Fitting a nanobody to Death on curing protein

How do you cover a greasy surface without stranding the charges around it? That is the problem posed by this site on the bacterial Death on curing protein. Its helices present leucine, methionine and valine, which favor burial, beside lysine and glutamate, which need water or a polar partner.

The target sequence is: MKHLSKEQMMYLHSMAVKKTGGLDGIRDEGLLDSALNSPFQSFAGEELYPSIQAKAARLGFSIIKNHPFLDGNKRIGMLAMMVFLEINGIQLECSDEDIVDIGLGIASGKYEDDYIIDWIISCSNNS

Our starting binder is a nanobody: EVQLVESGGGLVQPGGSLRLSCAASGFTFNPIAMSWVRQAPGKGLEWVATILSVGGLADYVDSVKGRFTISRDNAKKSLYLQMNSLRAEDTAVYYCAKGFFFGDVYYFDYRGQGTLVTVSS

Modelled complex:
């Protein structure tokens, strides 16, 4: 399974904020490390997030909730989720409006892992 | 299967312009990232530009910033590279690819056969 390194995540973040003029940079490196590692956590020898979809959902969720960057945490969280899916062979067919809604829903506490997983499955089965 | 077919290459003088196209065919095709890469004679593959499916987010290798513009039309399953102010060092075979380049590490499934761009007096 392919994953995003911290360097790759920082690159994607720079892309995401460059166009809007937001602040580039990390607010809390430990929280970024935590978000990058959270999809691969295990308990009692079993992965907490066993599927690619569950890992992607956890990655996006953790970035948005941990707020590791100075700006653009919602945008980079959603971007990272989608990139992780694609490098592991899953293409999403979804609108920009869906992406914004999921990101806002995560930030507000409206959406958690199960909802995000179901949304990913819904968008990937249409491809 | 997905096929990528590049076109629009040719001979152009320094300072000139070309517009490259890449058409995807096959099953459903909407990758999050599409890229242009190039290979100059006797050289390795060089990343040129990447565009994401969302918001027109794009990035370029420093040597082409301000001169090249990557764009995509998801409805037409097409990728474009507008190349302005061409220089001799831009001479290469240009490939479109599904995927990203992150320094020396990249993730892609497929690239086309390429289209030759020659910049010469």
């Amino acid at each position: 399974m392919k994953h995003l390194s911290k360097e790759q995540m920082m690159y994607l973040h720079s892309m995401a904020v460059k166009k809007t003029g937001g602040l580039d940079g990390i607010r809390d490196e430990g929280l970024l490390d935590s978000a990058l590692n959270s999809p691969f956590q295990s308990f009692a020898g079993e992965e907490l997030y066993p599927s690619i979809q569950a890992k992607a959902a956890r990655l996006g969720f953790s970035i948005i909730k941990n707020h590791p960057f100075l700006d653009g945490n919602k945008r980079i969280g959603m971007l990272a989720m989608m990139v992780f899916l694609e490098i592991n062979g899953i293409q999403l067919e979804c609108s920009d409006e869906d992406i914004v809604d999921i990101g806002l829903g995560i930030a507000s506490g409206k959406y958690e892992d199960d909802y995000i997983i179901d949304w990913i499955i819904s968008c990937s089965n249409n491809s | 299967e997905v096929q990528l077919v590049e076109s629009g290459g040719g001979l152009v003088q320094p300072g000139g312009s070309l517009r490259l196209s890449c058409a995807a065919s096959g099953f459903t095709f909407n990758p999050i990232a599409m890229s242009w890469v190039r290979q100059a004679p006797g050289k390795g593959l060089e990343w040129v530009a990447t565009i994401l499916s969302v918001g027109g987010l794009a990035d370029y290798v420093d040597s082409v910033k301000g001169r090249f513009t990557i764009s995509r039309d998801n409805a037409k399953k097409s990728l474009y590279l507008q190349m302005n102010s061409l220089r001799a060092e831009d001479t290469a075979v240009y490939y479109c690819a599904k995927g990203f380049f992150f320094g020396d590490v990249y993730y892609f499934d497929y690239r086309g056969q390429g289209t030759l761009v020659t910049v010469s007096s």

The structures and outcomes here are computed rather than measured, so read every effect on binding as a prediction. Residues are numbered sequentially along each chain, not by an antibody scheme.

In the starting model, the binder's first loop, CDR1, sits by target Met82, Val83 and Glu86. CDR2 lies along target Met15 and Lys19, while CDR3 reaches target Tyr11, Leu12 and Ile87. Each step mutates the current lead, the best design so far, and is compared with it.

Is I32Y, in CDR1, predicted to improve on the starting design? No, it is a step backward. Binder Ile32 rests against target Leu79, Met82, Val83 and Glu86, and its backbone hydrogen-bonds to Glu86. The tyrosine variant cannot be placed reliably, and its ring may be too bulky for this spot.

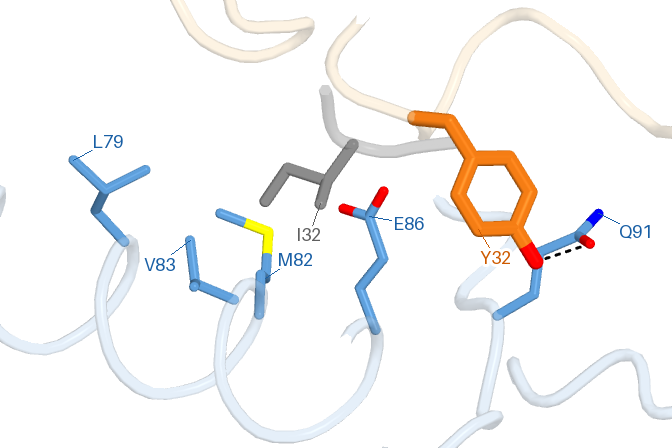
I32Y near target Leu79, Met82, Val83 and Glu86, with the old side chain gray, the new one orange and target residues blue. In every panel, a dashed line is a polar contact in that particular model; the text goes by what most predictions agree on, which may be fewer bonds.

Should I32N/G56S be considered a gain for binding? No, it is predicted to lose binding. Asparagine offers a polar amide to the largely nonpolar patch under binder Ile32. Serine restricts CDR2 where the Gly56 backbone hydrogen-bonds to target Lys19. Either could hurt, and the variant has no dependable pose to help us choose.

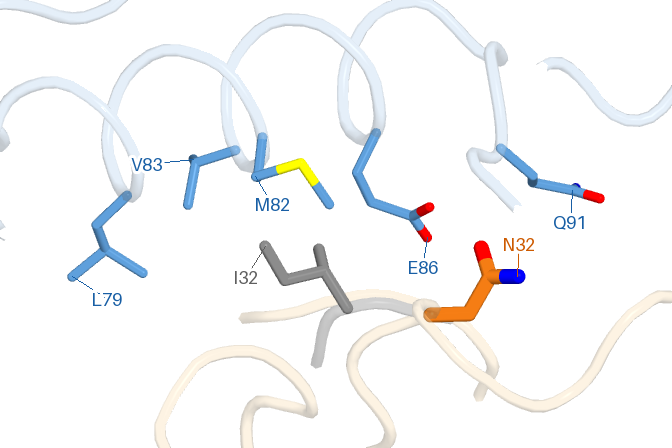
I32N beside target Leu79, Met82, Val83 and Glu86.

What would you expect from P31N, in CDR1? Expect weaker binding. Binder Pro31 only grazes target Glu86 and Gln91, and the variant's placement is uncertain, so contacts do not explain the loss. Perhaps proline's rigid ring helps shape the loop.

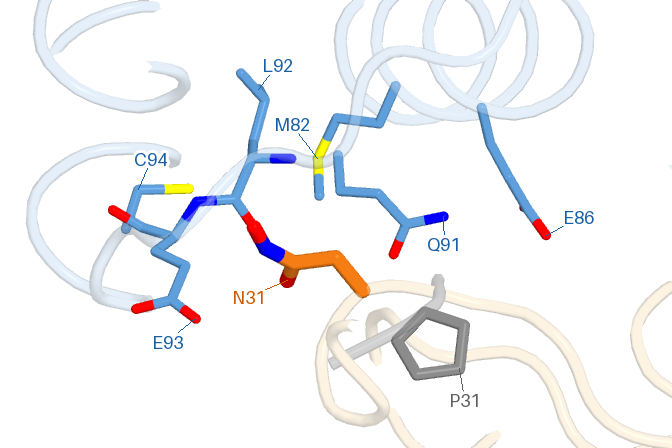
P31N near target Glu86, Gln91 and Glu93.

What does N30Y/P31K do to binding? It is predicted to impair it. In the current lead, the backbone of binder Asn30 hydrogen-bonds to target Gln91, whereas the variant has no trustworthy pose. Removing proline may again loosen CDR1, but we cannot separate that from adding tyrosine next door.

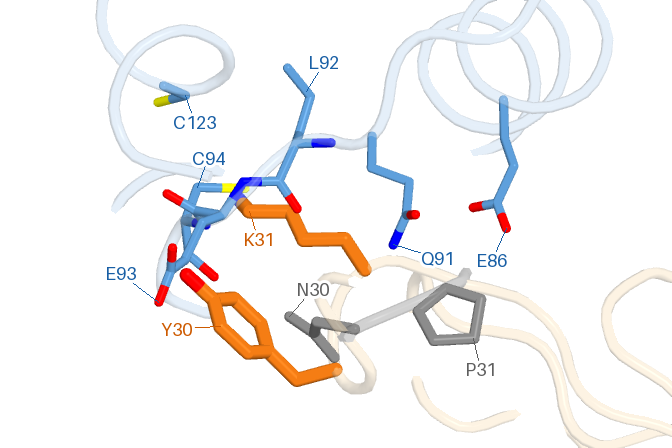
N30Y/P31K laid onto the earlier pose, near target Glu86, Gln91, Leu92 and Glu93.

Would L52I/F100I be an improvement on the current lead? Yes, the prediction improves. In CDR2, Ile52 keeps the leucine's contact with target Met15 but gives up Leu79. In CDR3, Phe100 lay against target Val83 and Ile87, whereas Ile100 merely brushes Leu12. Elsewhere, binder Asn30 gains a hydrogen bond to the backbone of target Leu92, binder Phe102 reaches target Leu4, and binder Tyr107 loses its hydrogen bond to target Gln8.

Both mutated positions touch the target less, so the benefit may come from letting the loops settle differently. Neither mutation can take the credit alone, and we carry both forward.

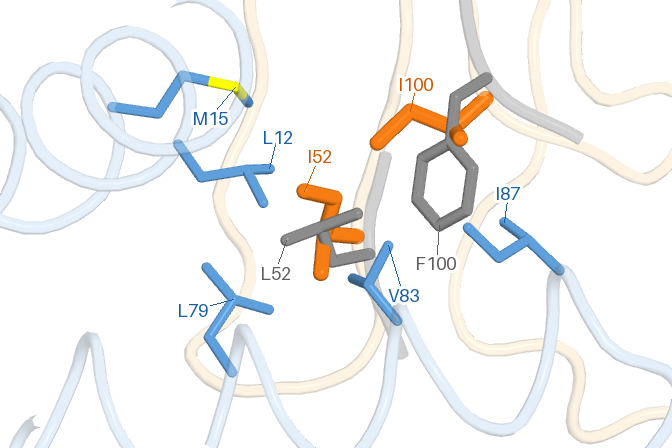
L52I/F100I among target Leu12, Met15, Leu79, Val83 and Ile87.

Does T28V count as a gain of binding? No, predicted binding is about neutral. Thr28, in CDR1, hydrogen-bonds to target Glu93 and, through its backbone, to Gln91. Val28 only skims Glu93. Those bonds may be worth little because water can replace them. We keep threonine.

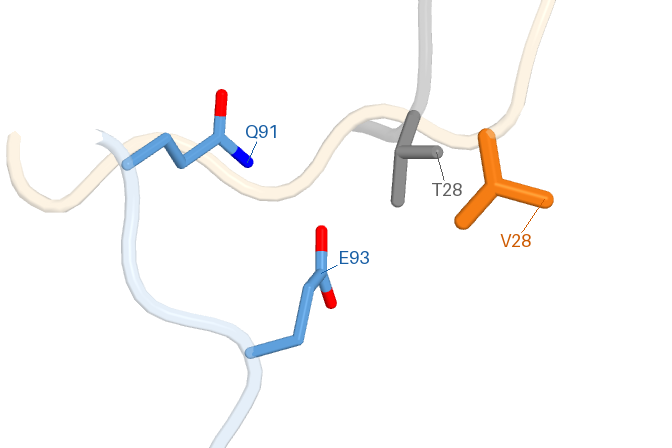
T28V beside target Gln91 and Glu93.

What should happen if we apply F102N, in CDR3? Expect much weaker binding. Binder Phe102 spreads across target Leu4, Gln8, Tyr11 and Leu12, and without it no reliable pose emerges. A small polar amide probably leaves this mostly hydrophobic patch poorly covered.

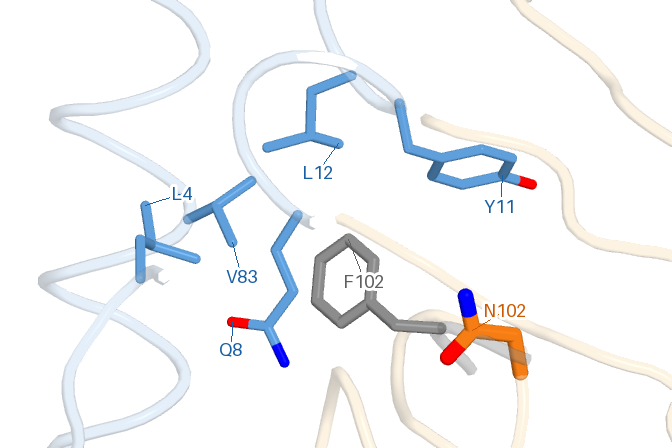
F102N laid onto the earlier pose, facing target Leu4, Gln8, Tyr11 and Leu12.

How does F102E affect binding? It weakens it in the prediction. The same ring is removed, and again the variant's position is uncertain. Glutamate is costly to strip of water, which likely makes it a poor partner for target Leu4 and Leu12.

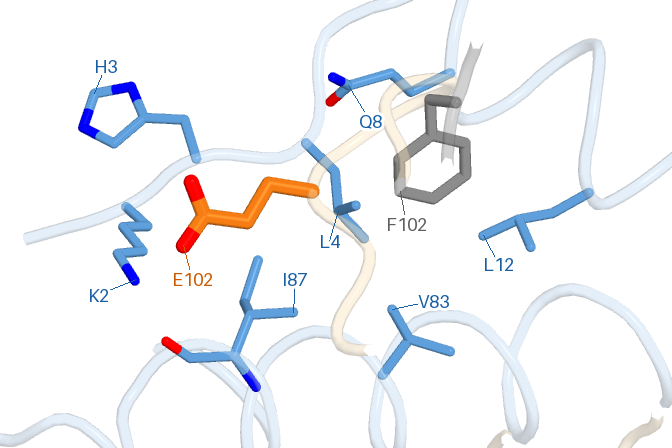
F102E laid onto the earlier pose, near target Lys2, Leu4, Gln8 and Leu12.

Is D59V/Y107Q predicted to beat the current lead? No, it is a large step backward. Asp59, in CDR2, hydrogen-bonds to target Tyr11 and touches Met15. Tyr107, in CDR3, leans on target Lys2 and Ile87 and hydrogen-bonds to the His3 backbone. Valine's side chain cannot form a hydrogen bond, and glutamine lacks a broad ring. Either loss could matter, though no convincing pose is available to show it.

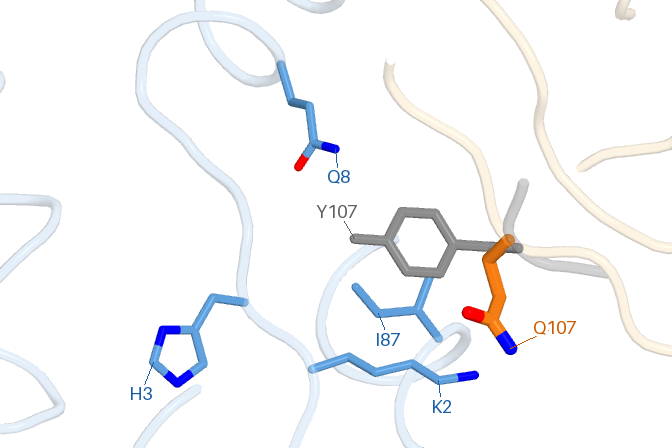
Y107Q laid onto the earlier pose, beside target Lys2, His3, Gln8 and Ile87.

Should we call P31R/F102W a gain-of-binding variant? No, it is predicted to lose a great deal. The binder gives up Pro31, at the fringe of target Glu86 and Gln91, and enlarges the ring facing target Tyr11 and Leu12. It cannot be placed with confidence. A looser CDR1, a crowded CDR3 or both could be responsible.

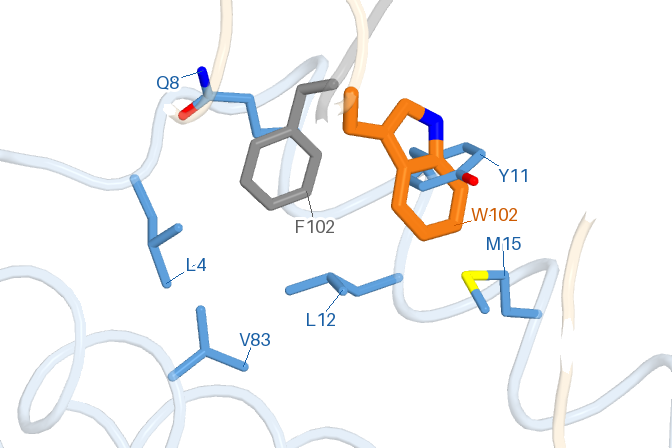
F102W laid onto the earlier pose, among target Leu4, Tyr11, Leu12 and Met15.

What would you expect of F29G/D59E/F102P, which alters every loop? Expect much stronger binding. Binder Phe29 had no steady contact, and Gly29 lightly touches target Gln91 and Glu93. Glu59 trades the aspartate's hydrogen bond to target Tyr11 for packing against it, keeps Met15, and forms a salt bridge with Lys18, plausibly helped by its longer reach. Pro102 retains only target Tyr11, but its neighbor Phe101 now picks up target Leu4 and Gln8.

Binder Val54 also gains target Ile99, while the binder loses the links from Asn30 to Leu92, Ile32 to Leu79 and Tyr107 to Lys2. One reading is that proline reshapes CDR3 so that another phenylalanine covers the hydrophobic patch, which asparagine and glutamate may not achieve. No mutation is isolated here, and all three enter the current lead.

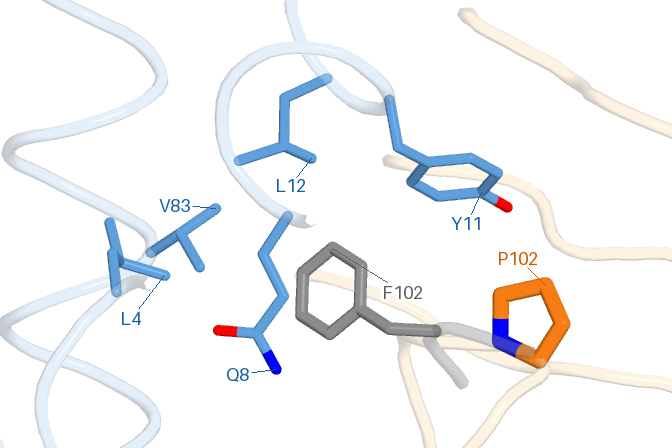
F102P near target Leu4, Gln8, Tyr11 and Leu12.

What does G29D/G55L/F101Y do to binding? It is predicted to impair it severely, leaving no credible pose. Binder Gly29 lies by target Glu93, which could repel aspartate. The Gly55 backbone hydrogen-bonds to target Lys19, in a shape that leucine might disfavor. Phe101 nestles among target Leu4, Gln8, Tyr11, Leu12 and Val83, where a hydroxyl could be costly to bury. We cannot apportion the blame.

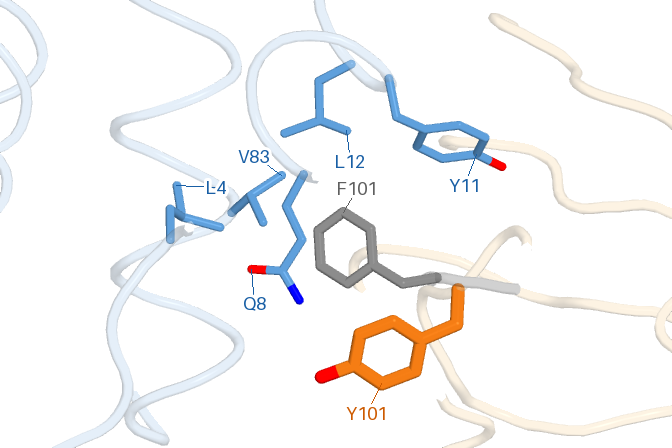
F101Y laid onto the earlier pose, among target Leu4, Gln8, Tyr11, Leu12 and Val83.

Would you rank I52L/L57Y/I100L above the current lead? The prediction puts it far below. Binder Leu52 adds target Leu79 to Met15. Tyr57, also in CDR2, keeps target Ala16 and Lys19 but exchanges Met15 for Leu79. Leu100 presses on target Leu12 and Val83, which Ile100 only brushed, and binder Lys98 meets target Glu86. These contacts do not explain the loss, and they remind us that touching more need not mean fitting better.

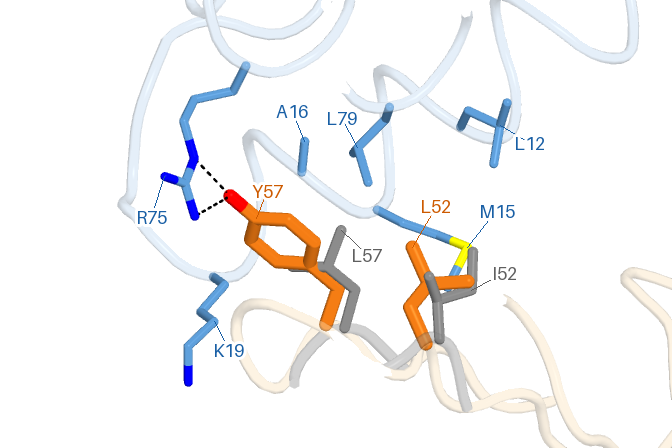
I52L/L57Y near target Met15, Ala16, Lys19 and Leu79.

Should I32L be counted as a gain? Yes, it is predicted to gain binding, and we carry it forward. Like the isoleucine, binder Leu32 rests on target Met82, Val83 and Glu86 and makes a backbone hydrogen bond to Glu86. The unchanged partners give no explanation, though moving the side chain's branch outward may ease the fit.

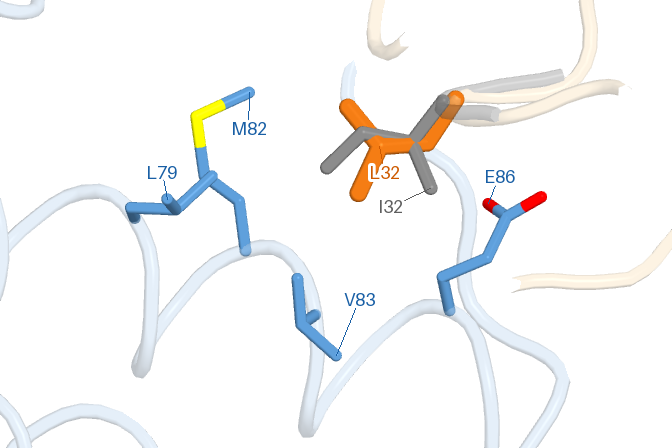
I32L beside target Leu79, Met82, Val83 and Glu86.

What would you anticipate from P31Y/L32W/I52M? Expect far weaker binding. The binder loses the proline near target Gln91, offers a large ring where Leu32 meets target Met82 and Val83, and replaces Ile52, now against target Met15 and Leu79, with a more flexible chain. Its pose is unreliable. Crowding at position 32 would agree with the earlier tyrosine result, but the other mutations may contribute.

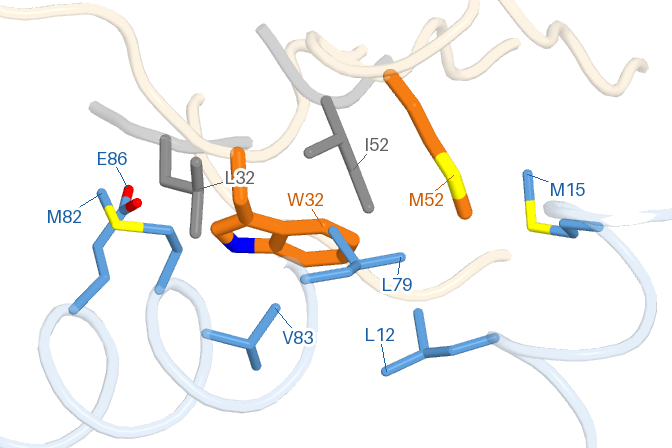
L32W/I52M among target Met15, Leu79, Met82, Val83 and Glu86.

The best design of the series carries F29G/I32L/L52I/D59E/F100I/F102P. It has a confidently modeled interface and is predicted to bind far better than the start.

Its sequence is: EVQLVESGGGLVQPGGSLRLSCAASGFTGNPLAMSWVRQAPGKGLEWVATIISVGGLAEYVDSVKGRFTISRDNAKKSLYLQMNSLRAEDTAVYYCAKGIFPGDVYYFDYRGQGTLVTVSS

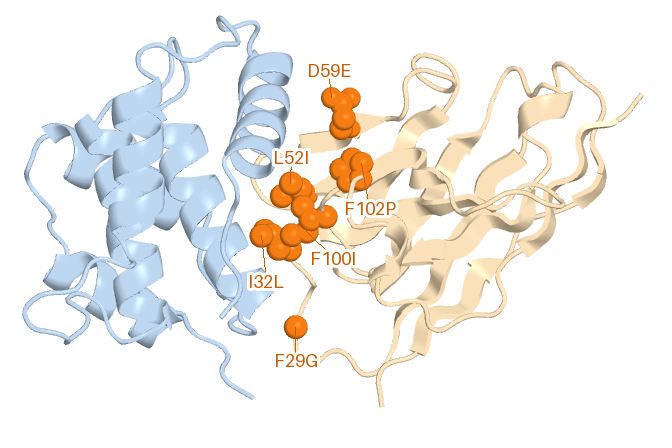
The final complex, with the target pale blue, the binder pale orange and side chains that differ from the start as orange spheres.

So what does this target want? The predictions favor nonpolar side chains of the appropriate shape on its helices. Binder Leu32 covers target Met82 and Val83, while Ile52, Val54 and Leu57 together cover target Met15, Ala16, Leu79, Met82 and Ile99. A phenylalanine belongs over target Leu4, Tyr11 and Leu12, supplied in the best design by Phe101 with Pro102 beside it. The target's charged residues get partners too: binder Glu59 pairs with Lys18, binder Lys98 with Glu86, and the Gly55 backbone with Lys19.

The predictions disfavor tyrosine at binder position 32, asparagine in place of Pro31, and asparagine or glutamate at 102. With less certainty, because the mutations came in groups, they also argue against other replacements for Pro31, a polar residue at 32, and bulkier rings at 57, 101 or 102. Above all, they favor keeping the hydrophobic surface covered, even if a different residue ends up doing the covering.